Student: What is the target, and where does the antibody sit?

Tutor: It is a PadR family transcriptional regulator from Cyanophyceae, possibly just one domain. An antibody Fv covers several helices and neighbouring loops and strands. All structures and binding outcomes here are computational estimates, and none has been measured.

Student: Here is the target sequence: MALSHAILAAINDCPCSGYDLAKRFDGSVGFFWNATHQQIYRELTKLEEQSQLDARLVQQEHRPDKKIYTLTSKGEETLRSWIE

And the starting Fv: VH: QVQLLESGGKLVKPGGSLRLSCAASGFTFNEAPMIWIRQAPGKGLEWISYIGMLGGNKIYADSLMGRFTISRDNAKNSLYLQMNSLRTEDTAVYYCARGEPIDLPGGDLYDAYAHWGQGTLVTVSS VL: DIVMTQSPLSLPVTPGEPASISCRSSQSLLDSAGYNELEWYLQKPGQSPQLLIYLASRRFSGVPDRFSGSGSGTDFTLKISRVEAEDAGVYYCMQNYDAHYTFGGGTKVEIK

A model of the two together, with the target as the first chain:
Amino acid sequence: MALSHAILAAINDCPCSGYDLAKRFDGSVGFFWNATHQQIYRELTKLEEQSQLDARLVQQEHRPDKKIYTLTSKGEETLRSWIE
Amino acid sequence: QVQLLESGGKLVKPGGSLRLSCAASGFTFNEAPMIWIRQAPGKGLEWISYIGMLGGNKIYADSLMGRFTISRDNAKNSLYLQMNSLRTEDTAVYYCARGEPIDLPGGDLYDAYAHWGQGTLVTVSS
Amino acid sequence: DIVMTQSPLSLPVTPGEPASISCRSSQSLLDSAGYNELEWYLQKPGQSPQLLIYLASRRFSGVPDRFSGSGSGTDFTLKISRVEAEDAGVYYCMQNYDAHYTFGGGTKVEIK
């Protein structure tokens, strides 16, 4: 399973930030995955630029804004074609 | 203030084992991935291993051939390197380093290793 | 693994003069967003490495502006506009693109 598909599946299950996604991958026993935080962040940027993810900036009190990722229809189609 | 302090380096005979520790303070330890890097005397830097912030994701340099194991105890703010079947070429100063997210324009993140410990010397000799 | 090649191996410099260090990677470090995932470190004598530059060209917090990084893809350069005595040490580039991080062989900057 490619990192891109794992990311799409995780975001489909629950929209989240890149930091939260990295934390979920670090804790997941169901996904044996050898990706660094930087590789996850790079792949998120790639998927957004390919229009497979959307991101919105969410303002936080006394903290830097964070991106929250969601699937686009293109991202949903990519995920659907993979699990078939 | 971020601080990392390696310990446990000493003289060990070839074939022996040794466990290194890295004590962390000044940041939330369970929110940072960690790496080990070594430097043989008079030589350059060589990355050894990576561990994710919760300890589930572990990556090793191929040159280690499965002889080393990275681990962490987040309750004790400590990172470990278990080294087995030591060889003379493992003689080096061993550093730990902390990954930290750097905010980029537009909300992207970049993970970089800005904070390193002072190192602990492991000598493998007959 | 991505091979990182630095030149020169040794660089004697007169205080106040510029210095330039080259780093070449065996494959591109440029991602699809246009970021070059390369870092520069300085290891002063008897010290651990310190981060100078990330993403090829961005100075880390507290790094003097006489340090600048440039380059893209496979060819990268670190420049020091006016070398000071405290800049002596070994400079390393590192790729942050692949999970198996690799460093250049180092460039020793000596003050004459």
């Amino acid at each position: 399973m490619a990192l891109s598909h794992a990311i799409l599946a995780a975001i489909n299950d629950c929209p989240c930030s890149g930091y939260d996604l990295a934390k979920r991958f670090d804790g997941s026993v169901g996904f044996f995955w050898n990706a660094t935080h930087q590789q996850i962040y790079r792949e998120l940027t790639k998927l957004e630029e390919q229009s497979q993810l959307d991101a919105r900036l969410v303002q936080q009190e006394h903290r830097p804004d964070k991106k929250i990722y969601t699937l686009t229809s293109k991202g949903e189609e990519t995920l659907r074609s993979w699990i078939e | 203030q971020v601080q990392l302090l390696e310990s446990g380096g000493k003289l060990v005979k070839p074939g022996g084992s040794l466990r290194l520790s890295c004590a962390a303070s000044g940041f939330t330890f369970n929110e940072a991935p960690m790496i080990w890097i070594r430097q043989a005397p008079g030589k350059g830097l060589e990355w050894i291993s990576y561990i994710g912030m919760l300890g589930g994701n572990k990556i090793y340099a191929d040159s280690l051939m499965g002889r080393f194991t990275i681990s962490r105890d987040n309750a004790k703010n400590s990172l470990y390197l278990q080294m087995n079947s030591l060889r003379t070429e493992d003689t080096a100063v061993y550093y730990c380093a902390r990954g930290e997210p750097i905010d980029l324009p537009g909300g992207d993140l970049y993970d970089a290793y800005a904070h390193w410990g002072q190192g602990t010397l492991v000598t493998v000799s007959s | 693994d991505i091979v990182m090649t630095q030149s020169p191996l040794s660089l004697p410099v007169t205080p106040g003069e510029p210095a330039s260090i080259s780093c070449r990677s065996s494959q591109s470090l440029l991602d699809s967003a246009g970021y070059n995932e390369l870092e520069w470190y300085l290891q002063k004598p008897g010290q651990s490495p310190q981060l100078l530059i990330y993403l090829a060209s961005r100075r880390f917090s507290g790094v003097p502006d006489r340090f600048s990084g440039s380059g893209s893809g496979t060819d990268f350069t670190l420049k020091i506009s006016r070398v000071e005595a405290e800049d002596a040490g070994v400079y390393y580039c590192m790729q942050n693109y692949d999970a198996h991080y690799t460093f250049g062989g180092g460039t020793k900057v000596e003050i004459k």

How are residues named?

Tutor: HC and LC mark the binder's heavy and light chains, each numbered sequentially. Residues without either label belong to the target.

Student: What does LC Y97F + LC A99L do?

Tutor: LC Tyr97 rests against Arg42 and hydrogen-bonds to it through the backbone, while LC Ala99 grazes Thr36 and Gln39. The pair is predicted to weaken binding greatly, leaving no reliable pose. Either the lost hydroxyl or the bulkier leucine could be responsible. The starting design stays the reference, our best so far.

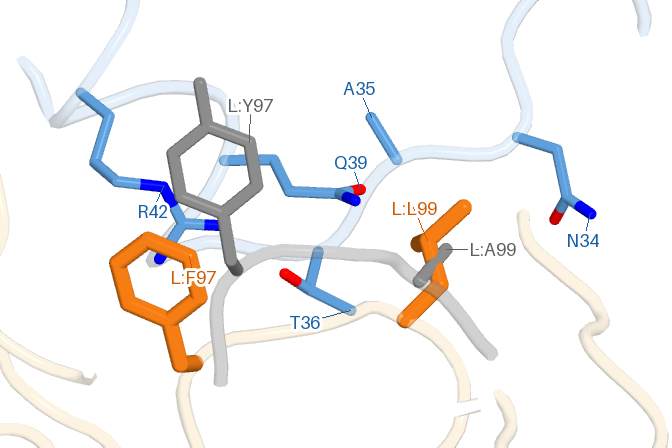
LC Y97F + LC A99L near target Thr36, Gln39 and Arg42, with old side chains gray, new ones orange and target residues blue. The close-ups each come from a single predicted structure, whose polar contacts are dashed; only those that persist from model to model count as bonds in the text.

Student: And HC G52D + HC N57Y?

Tutor: HC Gly52 brushes Asp26; HC Asn57 contacts Asn34 and hydrogen-bonds to the Ala35 backbone. This variant is inferior by the score and cannot be placed confidently. Aspartate may repel Asp26, or tyrosine may sacrifice the hydrogen bond.

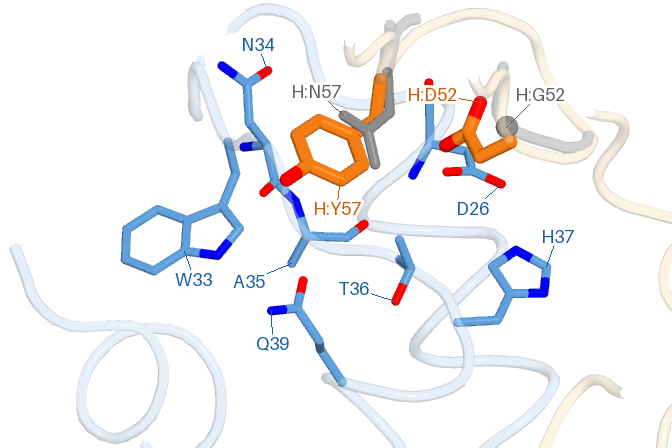
HC G52D + HC N57Y laid onto the earlier pose, near target Asp26, Asn34 and Ala35.

Student: What about HC E31Y + HC L109P?

Tutor: Both original residues touch Tyr19. HC Glu31 adds a backbone hydrogen bond to it, and HC Leu109 also meets Tyr41. The edits are predicted to destabilize the complex severely. No dependable pose emerges, though proline could plausibly distort CDR-H3, the third heavy-chain binding loop.

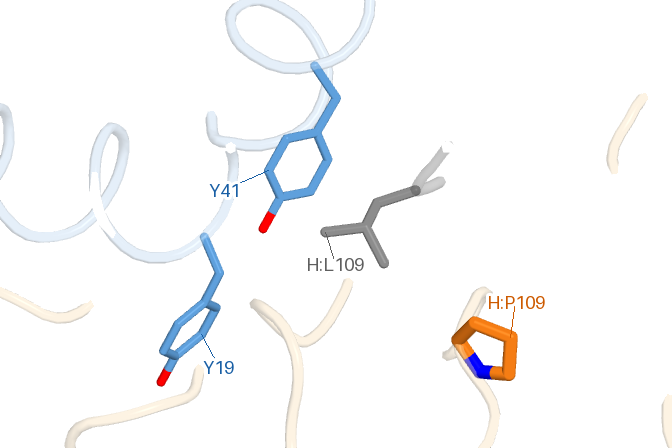
HC L109P beside target Tyr19 and Tyr41.

Student: How does LC S32L fare?

Tutor: LC Ser32 only skims Lys46 and Glu49. Leucine is predicted to weaken binding, although it lies against Lys46. A greasy side chain may suit this charged edge poorly.

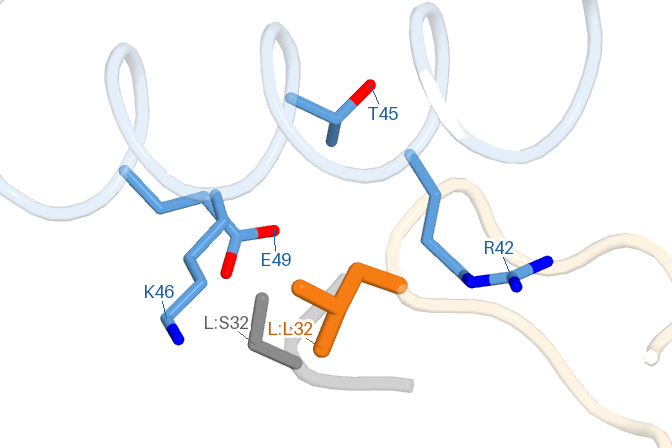
LC S32L near target Lys46 and Glu49.

Student: And HC D103Y?

Tutor: HC Asp103 sits against Pro64. Tyrosine is predicted to strengthen binding, and this variant becomes the reference. It keeps Pro64 and reaches Lys66, probably because a broad ring offers more surface to proline and to lysine's hydrocarbon stem.

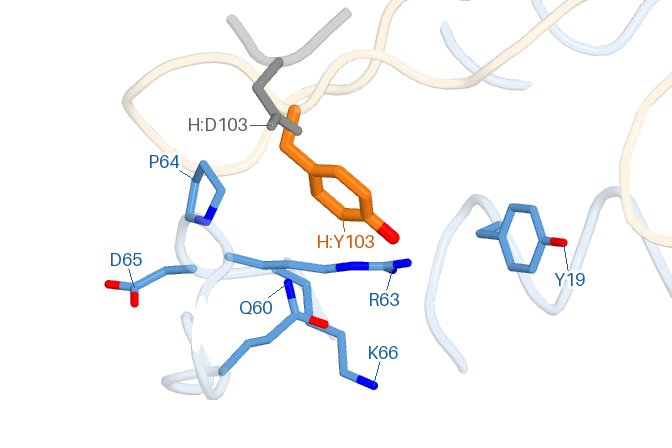
HC D103Y near target Arg63, Pro64 and Lys66.

Student: What happens with HC G52T + HC D108Y?

Tutor: HC Gly52 lies by Asp26. HC Asp108 touches Thr45 and forms a salt bridge with Lys67, despite nearby Glu48 sharing its charge. The variant is far inferior by the score, with an uncertain pose. Losing the bridge or crowding the glycine's position could explain it.

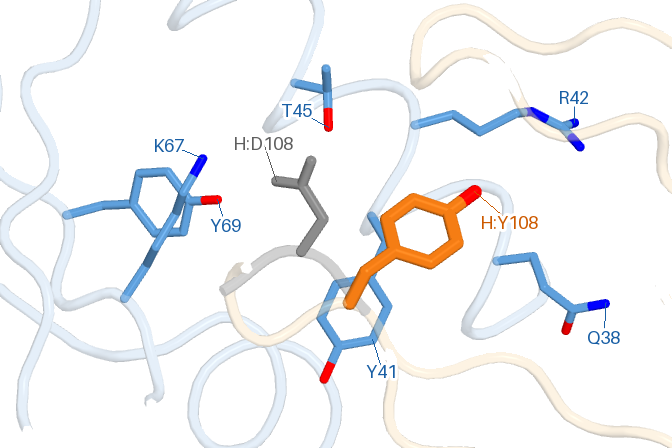
HC D108Y near target Thr45 and Lys67.

Student: And HC P101I + LC A99S?

Tutor: HC Pro101 leans on Tyr19, and LC Ala99 lightly meets Asn34, Thr36 and Gln39. Predicted binding is about unchanged, so the reference stays. Isoleucine keeps the Tyr19 contact and serine remains peripheral, suggesting a roughly even exchange.

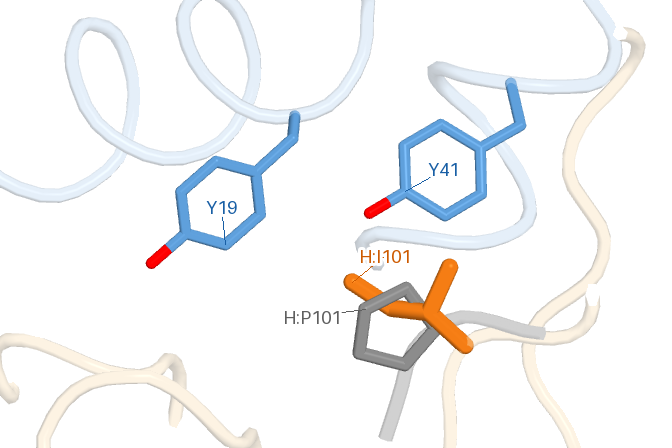
HC P101I beside target Tyr19 and Tyr41.

Student: What about HC F29D?

Tutor: HC Phe29 has no consistent target contact. Even so, the edit is predicted to weaken binding sharply, and the pose is unresolved. Phenylalanine here usually supports CDR-H1 from within, so the effect may come through loop shape.

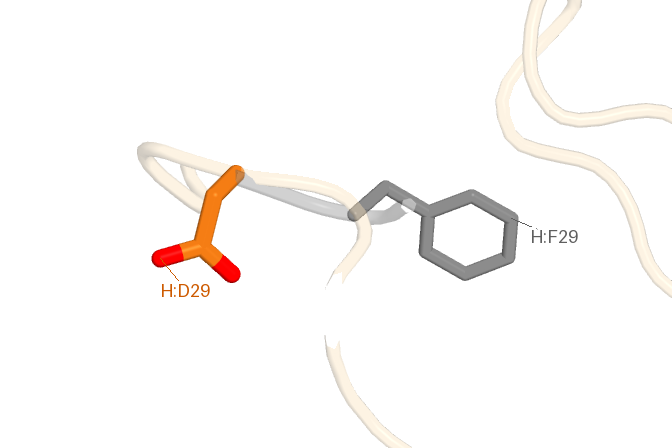
HC F29D, with no target residue close enough to draw.

Student: How does LC N96Y compare?

Tutor: LC Asn96 contacts Gln38. The variant is inferior by the score. Tyrosine still meets Gln38, while heavy-chain contacts shift and HC Pro101 leaves Tyr19. The larger ring may nudge the whole fit.

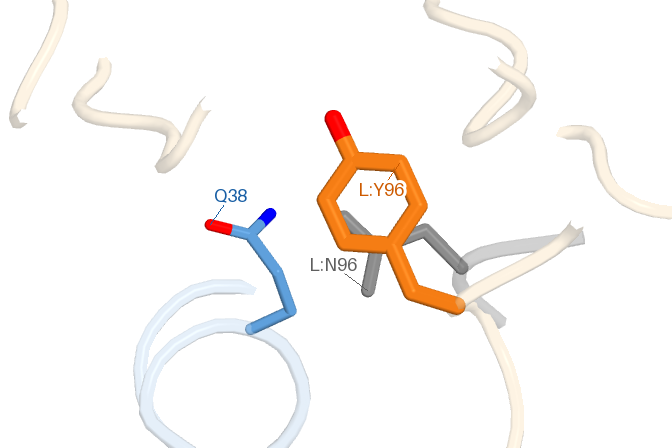
LC N96Y beside target Gln38.

Student: And LC E37G + LC A99S?

Tutor: LC Glu37 hydrogen-bonds to Gln38 and makes a salt bridge with Arg42; LC Ala99 is at the fringe. The score hardly moves, and the reference stands. Glycine gives up those bonds, but serine settles against Gln39 and the CDR-H2 backbone gains hydrogen bonds to Asp26, perhaps compensating.

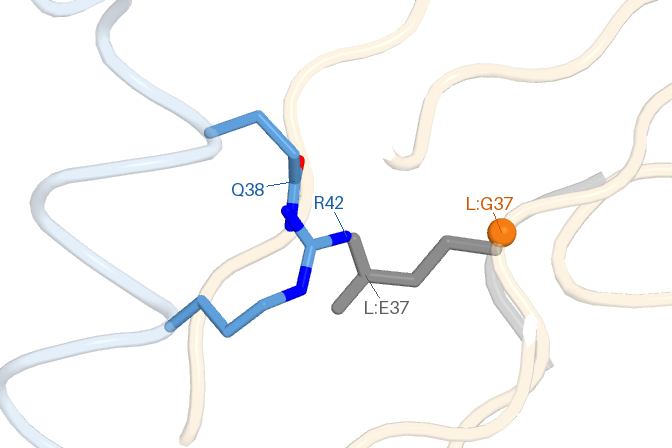
LC E37G near target Gln38 and Arg42.

Student: What does HC K58R do?

Tutor: HC Lys58 just reaches Asn34. Arginine is predicted to destabilize the complex greatly, with no trustworthy pose. The charge is conserved, and the contacts do not explain the loss.

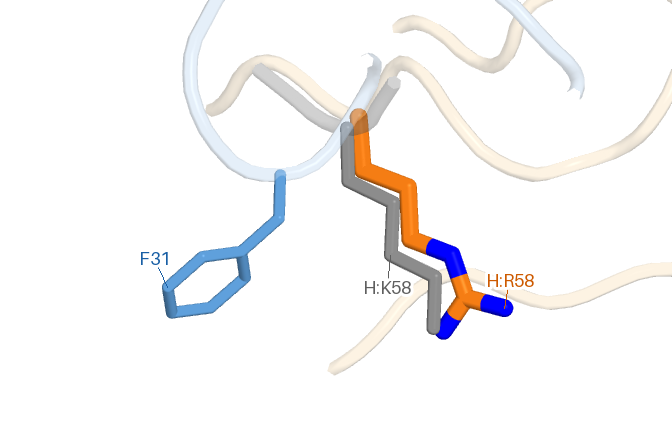
HC K58R near target Phe31.

Student: And HC F29D + HC K58R together?

Tutor: Of the original pair, only HC Lys58 grazes the target, at Asn34. This variant is far inferior by the score and again lacks a clear pose. Neither edit appears to offset the other.

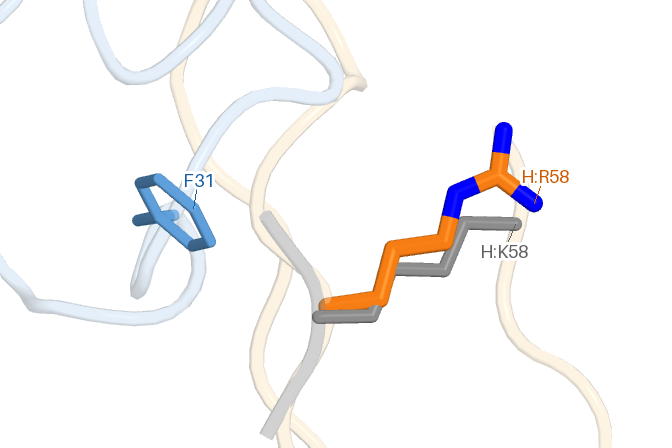
HC K58R in the paired variant, near target Phe31.

Student: What about HC F29D + LC A99S?

Tutor: HC Phe29 sits away from the interface, while LC Ala99 brushes Asn34, Thr36 and Gln39. The pair is predicted to weaken binding. Serine keeps those faint contacts and aspartate makes no steady ones. HC Asp111 loses its packing against Gln38, so the cost may be indirect.

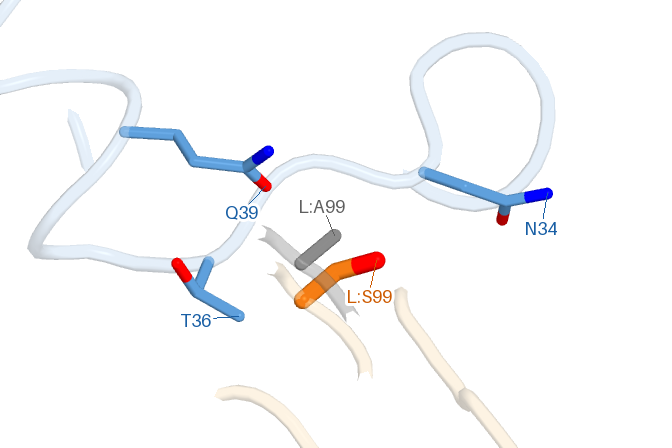
LC A99S near target Asn34, Thr36 and Gln39.

Student: And HC F29D + HC P101I?

Tutor: Here only HC Pro101 steadily touches the target, at Tyr19. The combination is predicted to stabilize the complex, and both edits join HC D103Y in the reference. Isoleucine retains Tyr19, aspartate stays out of contact, and the CDR-H2 backbone gains bonds to Asp26. Those bonds also appear in variants that do not improve, so they are an incomplete explanation. Since neither edit brings a gain in its earlier settings, the two may reshape neighbouring loops together.

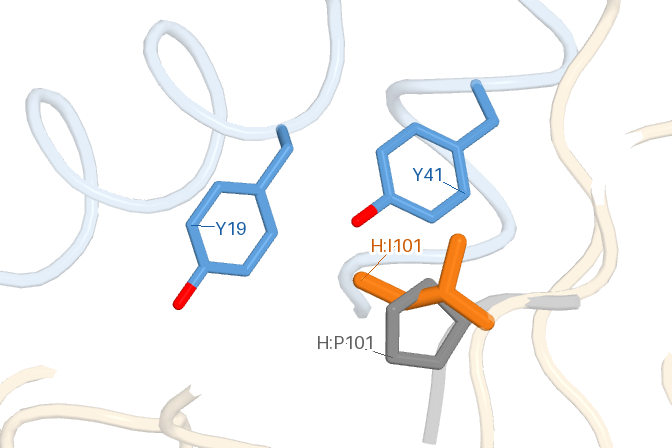
HC P101I in this variant, beside target Tyr19 and Tyr41.

Student: How does HC L109Y fare?

Tutor: HC Leu109 nestles among Gly18, Tyr19 and Tyr41. Tyrosine is inferior by the score. It keeps both aromatic neighbours but loses Gly18, suggesting that compact, branched leucine fits this spot better.

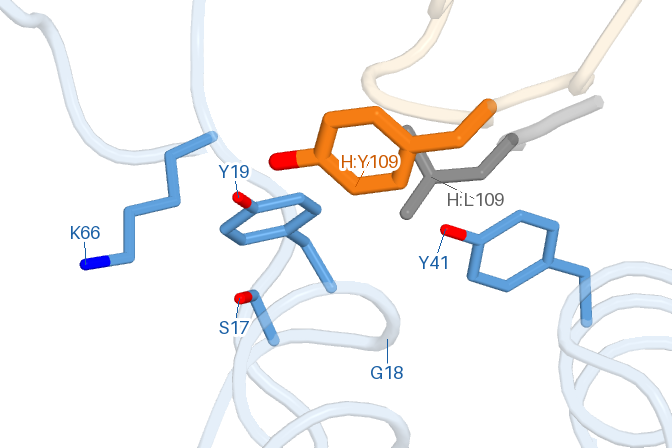
HC L109Y near target Gly18, Tyr19 and Tyr41.

Student: What does LC E37G + LC A99S do on this reference?

Tutor: LC Glu37 again bonds to Gln38 and Arg42, and LC Ala99 skims Asn34, Thr36 and Gln39. This time the pair is predicted to strengthen binding and is carried forward. Glycine has no lasting contact and serine only faint ones, but Arg42 gains a salt bridge with LC Asp31 and a backbone hydrogen bond from LC Asn96. Removing glutamate may free Arg42 for these partners, although neither edit is tested alone.

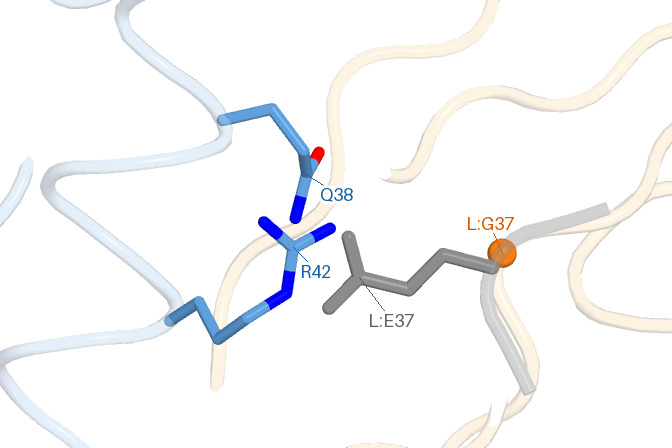
LC E37G in this variant, near target Gln38 and Arg42.

Student: And HC P33E?

Tutor: HC Pro33 rests against His37. Predicted binding stays about level, so the edit is not kept. Glutamate preserves that contact and hydrogen-bonds to the His37 backbone, but HC Tyr50 and HC Met53 lose their bonds to that residue. It looks like a trade of partners.

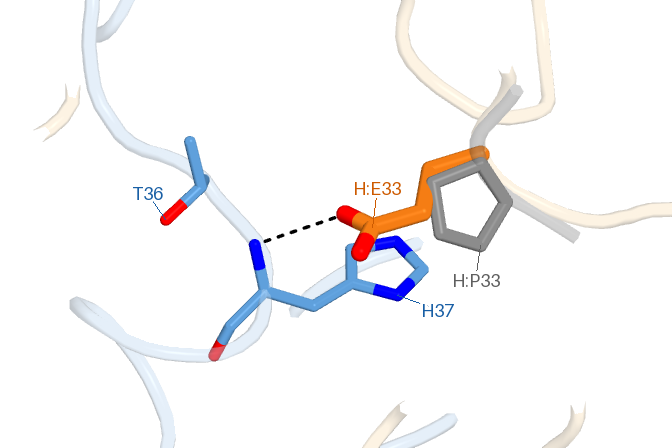
HC P33E beside target Thr36 and His37.

Student: Which design is best overall?

Tutor: The one carrying HC F29D + HC P101I + HC D103Y + LC E37G + LC A99S. It is far superior to the start by the score, with a confidently predicted interface.

Its sequence is: VH: QVQLLESGGKLVKPGGSLRLSCAASGFTDNEAPMIWIRQAPGKGLEWISYIGMLGGNKIYADSLMGRFTISRDNAKNSLYLQMNSLRTEDTAVYYCARGEIIYLPGGDLYDAYAHWGQGTLVTVSS VL: DIVMTQSPLSLPVTPGEPASISCRSSQSLLDSAGYNGLEWYLQKPGQSPQLLIYLASRRFSGVPDRFSGSGSGTDFTLKISRVEAEDAGVYYCMQNYDSHYTFGGGTKVEIK

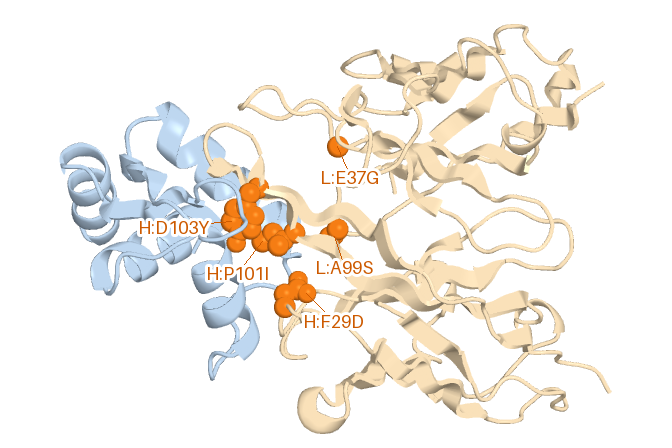
The final complex, with the target pale blue, the binder pale orange and the changed side chains as orange spheres.

Student: So what does this target want from a binder?

Tutor: The predictions favor nonpolar side chains around Tyr19, supplied by HC Met53, HC Ile101 and HC Leu109, and an aromatic ring at HC 103. In the final model, that tyrosine lies against Gln60, Arg63, Pro64 and Lys66 and hydrogen-bonds to Arg63.

Acidic residues meet the target's positive charges: HC Glu31 pairs with Lys23, HC Asp108 with Lys67, and LC Asp31 with Arg42, which LC Tyr97 also holds. The glycine-rich CDR-H2 backbone grips Asp26, HC Tyr50 and HC Asn57 bond to the target's backbone, and HC Tyr110 and HC Asp111 engage Gln38.

The predictions disfavor leucine at LC 32, tyrosine at LC 96 or HC 109, and arginine at HC 58. Replacing HC Gly52 also looks risky, though that evidence comes only from paired edits. They favor HC F29D only alongside HC P101I, and LC E37G + LC A99S only once that heavy-chain pair is present.